The target is a nucleoside phosphorylase from Campylobacter, possibly just one domain of it: MIVCAGDVESFAWATPIGIGLVNSAINLTNILTKNPTNELVFVGTCGLYKDGEILEIYESKTAVNYEISRLLDLAYSPLKMPNVSCETLVTNSSNFITIDKIAAHKFSQMGLFMENMELFSVLEVAKFFDIPARGILCATNFCDEFAHENFIKNHKQAKINLEKYIKEREII

The starting design is an 82-residue minibinder: GIEAAKEALRKLFPGRDQSAEFLLEYLAYDLFTAESEDEAREDVREFLRDNGINLSDEEFEELFDTLMEAVAENEEYFKERF

A model of the two together, with the target as the first chain:
Amino acid sequence: MIVCAGDVESFAWATPIGIGLVNSAINLTNILTKNPTNELVFVGTCGLYKDGEILEIYESKTAVNYEISRLLDLAYSPLKMPNVSCETLVTNSSNFITIDKIAAHKFSQMGLFMENMELFSVLEVAKFFDIPARGILCATNFCDEFAHENFIKNHKQAKINLEKYIKEREII
Amino acid sequence: GIEAAKEALRKLFPGRDQSAEFLLEYLAYDLFTAESEDEAREDVREFLRDNGINLSDEEFEELFDTLMEAVAENEEYFKERF
């Protein structure tokens, strides 16, 4: 099953699950309850924290929810924070887009490669259903003061690149 | 203008997660950068197709004209958001 966030992140060949952590978790849980599947692929866009290239595609099997308020010591959480130091292409998910380069580089120093608003929820729901899952994400921007501008400018090409990637790999 | 374009987008996408302002900004960039009016139309048609929205030719042209008018009348507003 191939899923996407929806709205501007929609593809004719993917099932929309909603934007952000809450909507995507609720909608995906409902979909999988009604339509069981053996694997899950999330397709979308991402923002890069430090390394990587705009319009390149990255596959990610590991995601966390690490809030910028936690990063900046403005908040705390009783939730266990996983150690991802041995993982690669780790995605951070929250309901906000990082626009501060210093914060983005701090995320990178923690072993987080990129951000996407849905992948953490997708992987957590997949774990609940005991199925393999991954994200296929095309970078539209670095996480800095130009993040919104570059998201807008690069998004059309990012969707083109994702469609080509999916078709070439016969993911359907 | 802008408010008419936002209202048109709200009617097409009831229960949308992204705001009409964000959707308009997204589409406006494609309209600004299109090399021809035919390219701009195809970009909007592709967006509708990707979202599973089927419009008659008359409904599509009304939407397209509303979007193009919003962009043409408010160029500085959109450039500040790109």

The site combines target loops carrying D7, V8, S10, F11 and I19 with a helical stretch carrying H148, F151, I152, K153, H155, K156 and K159. The binder's loop residues R16, D17 and Q18 gather around target D7. Its second helix lays F22, Y26 and Y29 across target V8 and the helical stretch, while D43 and D50 on its third helix form salt bridges with target K156 and K159. All structures here are modelled, so every effect on binding is a prediction, not a measurement.

Each candidate is built on the parent sequence, meaning the best design so far, and edits always refer to binder positions.

The first candidate combines L23→F in the second helix with F47→N in the third. L23 only grazes target V8, whereas F47 rests against it. Predicted affinity falls sharply, and the binder can no longer be placed reliably on the target. Asparagine may strip hydrophobic cover from the valine, or the new ring at 23 may crowd its neighbours, but the effects cannot be separated.

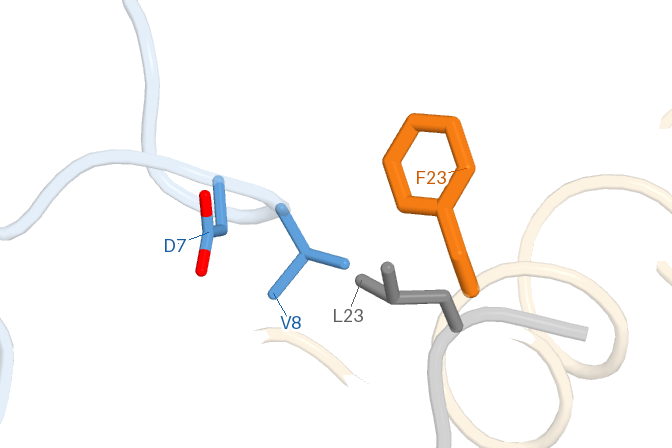
L23→F beside target D7 and V8, with the old side chain in gray, the new one in orange and target residues in blue. Only one of the repeated predictions is pictured each time, with dashes for its possible hydrogen bonds; only those that persist from model to model count as bonds in the text.

Next comes L23→Y alone, replacing the same leucine at the edge of target V8. The edit is predicted to be harmful. No dependable bound arrangement emerges, which suggests that this parent sequence does not readily accommodate the larger side chain.

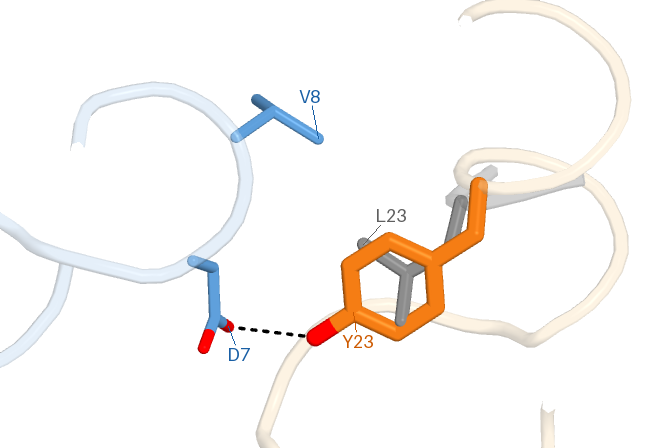
L23→Y near target D7 and V8.

F32→M changes a second-helix residue that has no lasting contact with the target. Predicted affinity stays about level, and the edit is not kept. Methionine makes no lasting contact either, consistent with a position outside the interface.

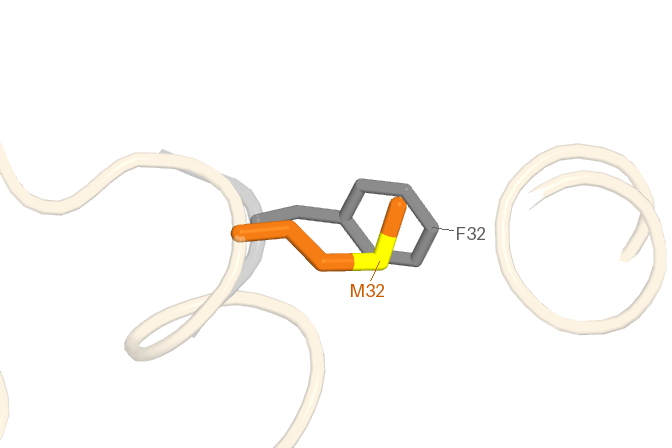
F32→M, with no target residue close enough to draw.

The fourth candidate pairs D30→Q with T33→D, both in the second helix. D30 just brushes target K156, and T33 has no regular partner on the target. This one outperforms the start in silico and becomes the parent sequence. Q30 now lies against target K156, D33 stays out of contact, and the backbone of binder F82 gains a hydrogen bond to target K153. Glutamine's extra length may let it lie along the lysine's hydrocarbon stem, though either edit could contribute.

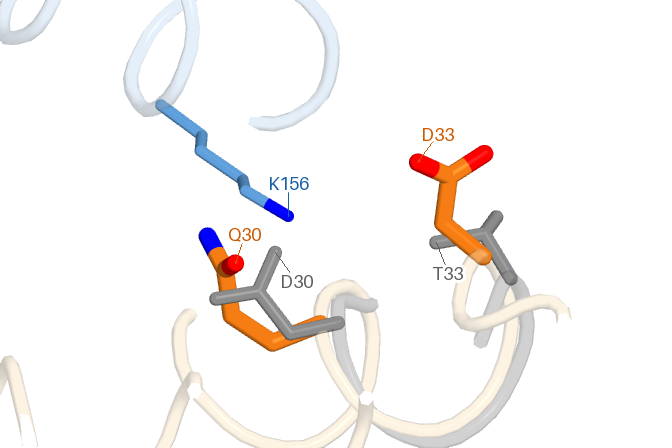
D30→Q and T33→D, shown with target K156.

In the third helix, D43→Y is tried with R49→N. D43 sits against target K156 and forms a salt bridge with it, while R49 hardly reaches target A12. The pair is predicted to be harmful. Y43 still touches the lysine but cannot pair with its charge, and binder E39 loses its own salt bridge to that residue. N49 remains marginal, so lost charge pairing is the likelier explanation.

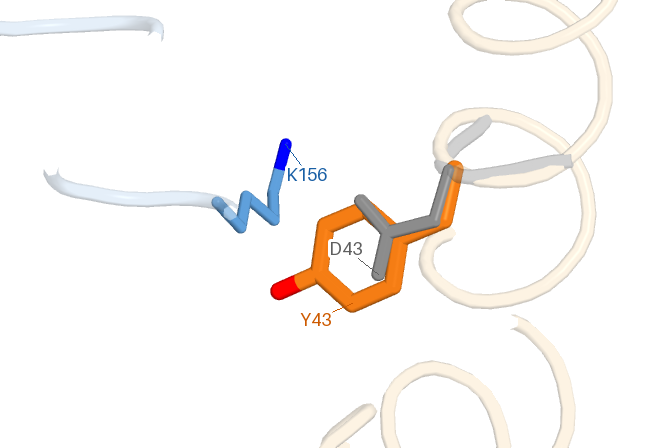
D43→Y next to target K156.

The sixth candidate carries Q30→D, which restores aspartate where glutamine leans on target K156, and G52→A, at a loop position with no stable target contact. Predicted affinity falls. D30 makes only glancing contact with the lysine, and binder F82 comes away from target I152. An opposite charge nearby is apparently no substitute for reach, although replacing a flexible loop glycine could carry its own cost.

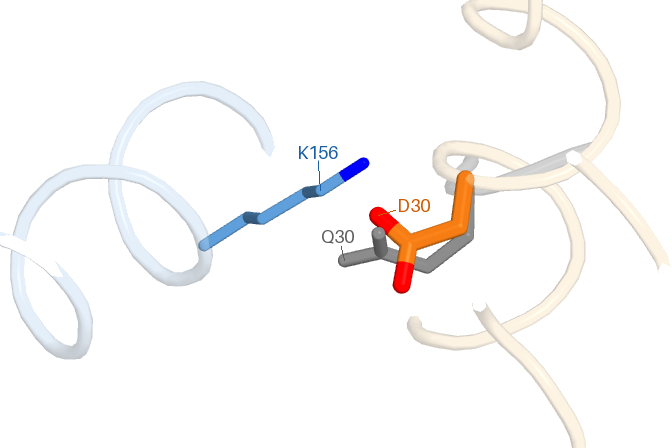
Q30→D next to target K156.

Q18→N and Q30→N each shorten a side chain by one methylene while keeping its amide. Q18 nestles among target D7, V8 and I19, hydrogen bonding to the first two, and Q30 contacts target K156. The candidate underperforms in silico. N18 keeps the hydrogen bonds but no longer packs against target V8 or I19, and N30 scarcely reaches the lysine. Length seems to matter beyond the polar group, though the loss cannot be assigned to one position.

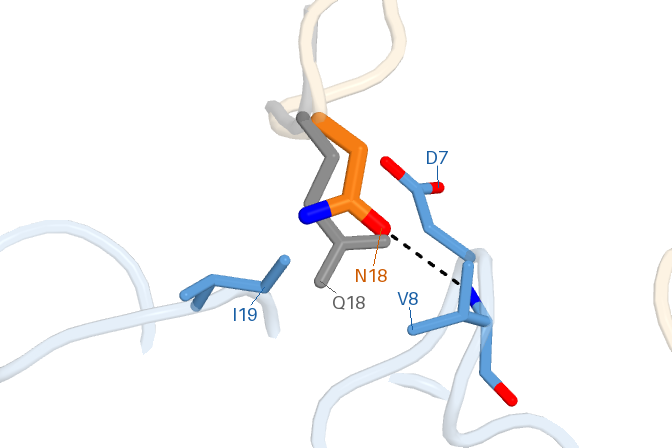
Q18→N among target D7, V8 and I19.

L23→Y is now tried on the parent sequence containing Q30 and D33, where the leucine lightly touches target D7 and V8. Predicted affinity falls steeply. With no trustworthy model of the complex there are no new contacts to inspect, and poor accommodation of the ring in this background is only a guess.

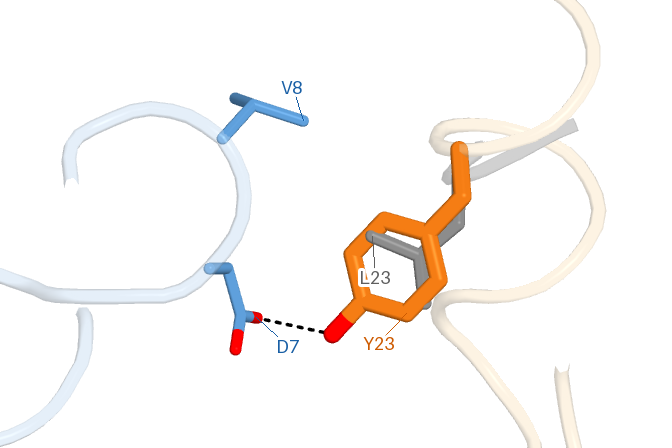
L23→Y with target D7 and V8 alongside.

The ninth candidate makes K6→E in the first helix and E46→D in the third. Neither original residue consistently touches the target. Together the edits are predicted to be helpful, and both enter the parent sequence. The new residues also stay off the target, and binder Q30 even loses its packing against target K156, so contacts do not explain the gain. A more negative binder might suit this lysine-rich site.

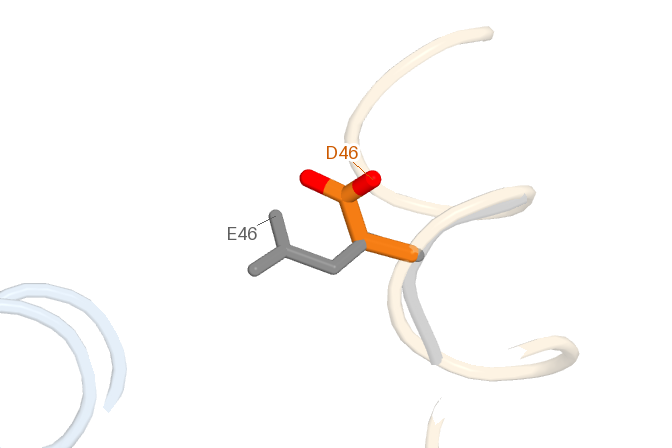
E46→D, with no target residue near enough to show.

E75→P puts proline in the fourth helix, replacing a glutamate that does not engage the target. It is predicted to be harmless but brings no gain, so E75 stays. Proline makes no steady contact either. It usually disrupts helices, but any distortion here may be too remote from the interface to matter.

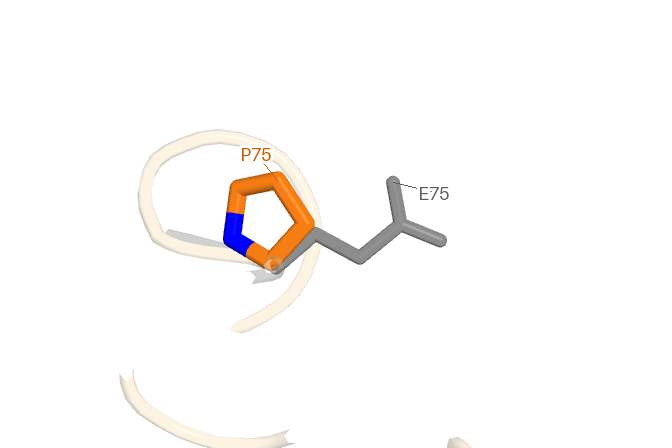
E75→P, with no target residue within drawing range.

The next candidate joins L23→Y to A72→E. L23 skims target V8, while A72, in the fourth helix, has no persistent target contact. Predicted affinity rises, and both edits are carried forward. Y23 packs against target D7 and hydrogen bonds to it, a natural role for a phenol beside an aspartate. Binder Q30 regains its contact with target K156, while E72 finds no partner on the target.

Tyrosine alone is predicted to be harmful in two earlier backgrounds, so its effect appears to depend on context. A72→E, the inherited K6→E and E46→D, or some combination may make the difference.

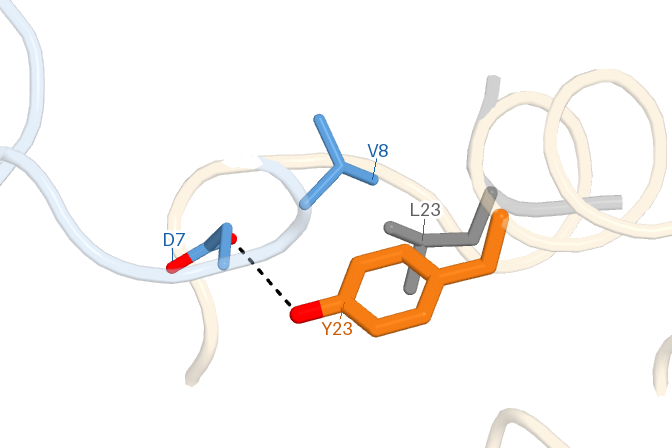
L23→Y shown against target D7 and V8.

On this parent sequence, F32→M again replaces a phenylalanine with no settled target contact. The candidate outperforms its parent in silico and takes its place. M32 does not engage the target either, so the contacts offer no explanation. An indirect effect on the binder's own packing is possible, and since the same edit is neutral in the starting design, it probably depends on the intervening changes.

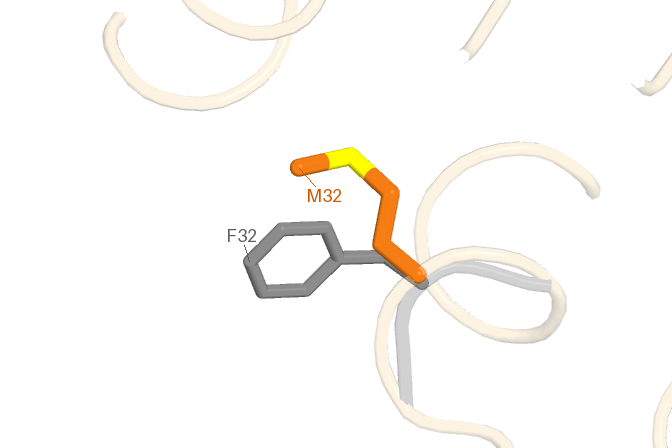
F32→M, without any target residue close enough to appear.

R16→N and F22→L are tested together. In the binder's loop, R16 rests on target D7, and in the second helix F22 fits against target V8, H148, F151 and I152. The combination is predicted to be very harmful, leaving no credible bound model. Leucine is hydrophobic but may be too small to span the patch that the flat ring covers. Losing the arginine could matter as well.

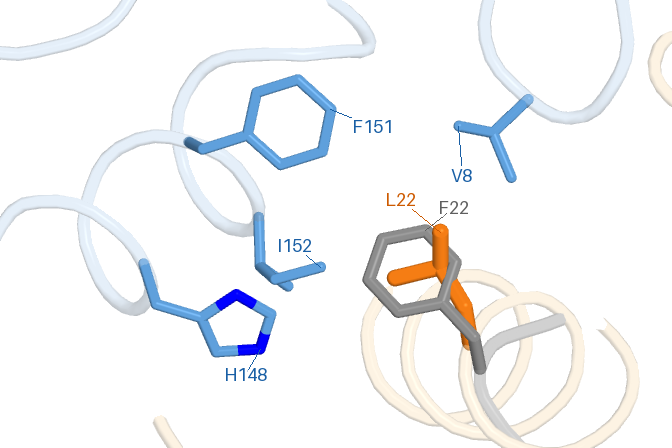
F22→L amid target V8, H148, F151 and I152.

Another candidate combines R16→Q with F82→M. R16 contacts target D7, and F82, at the binder's C-terminus, lies on target I152. It underperforms in silico by a wide margin. Q16 still touches target D7, M82 shifts to target K153, and binder Y23 picks up contact with target V8. These modest changes do not fully explain so large a drop, though removing a positive charge near the aspartate and a ring from the isoleucine are both plausible costs.

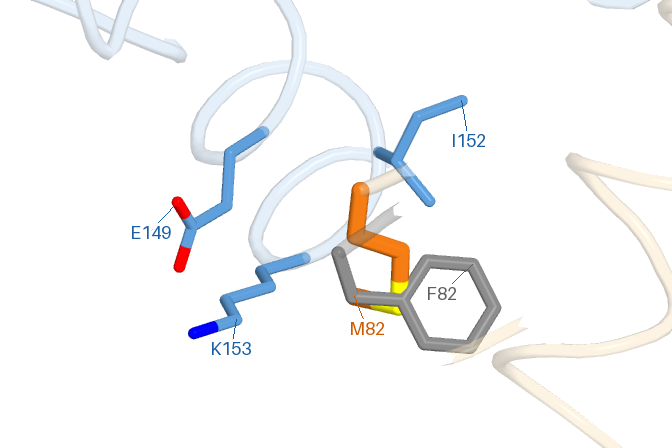
F82→M near target E149, I152 and K153.

F22→N with D43→Y replaces both the ring covering target V8, H148, F151 and I152 and an acid paired with target K156. Predicted affinity falls a long way, and the binder's placement becomes uncertain. A small polar amide is probably a poor match for that largely hydrophobic patch, and tyrosine cannot form the salt bridge. Neither edit is tested alone, so their shares are unknown.

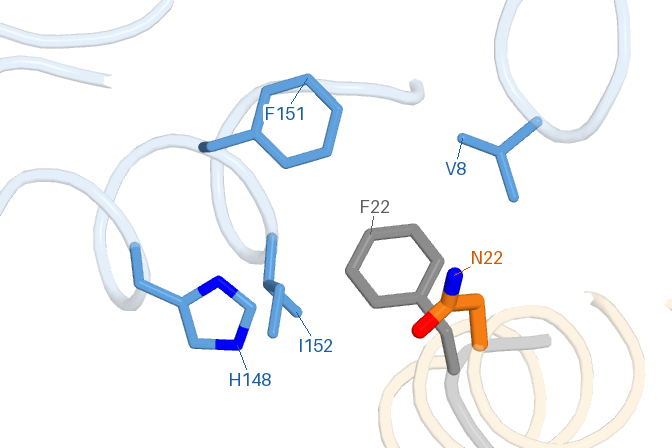
F22→N facing target V8, H148, F151 and I152.

The best design overall is the twelfth candidate, which carries K6→E, L23→Y, D30→Q, F32→M, T33→D, E46→D and A72→E. It far outperforms the start in silico, and its interface is modelled with confidence.

Its sequence is: GIEAAEEALRKLFPGRDQSAEFYLEYLAYQLMDAESEDEAREDVRDFLRDNGINLSDEEFEELFDTLMEAVEENEEYFKERF

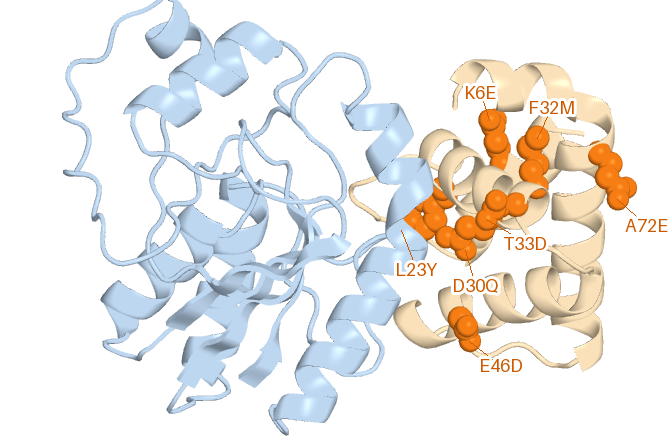
The final complex, with the target in pale blue, the binder in pale orange and side chains that differ from the start as orange spheres.

For this target, the predictions favor an aromatic face over target V8 and the helical stretch around I152, supplied by binder F22, Y26, Y29, F47 and F82. Around target D7 they favor polar side chains with enough reach: binder R16 and Q18, supported by hydrogen bonds from the unedited D17 and N51. Binder Y23 can join that group, but only in a compatible background. The target's lysines appear to want acids and long polar neighbours, with binder E39, D43 and Q30 at K156 and binder D50 at K159.

The predictions argue against shortening the binder's glutamines at 18 and 30, giving up its rings at 22, 47 and 82, or removing its charges at 16 and 43, although all of that evidence comes from paired edits. They also favor retesting an edit once the parent sequence has changed, since residues away from the interface seem to influence what it tolerates.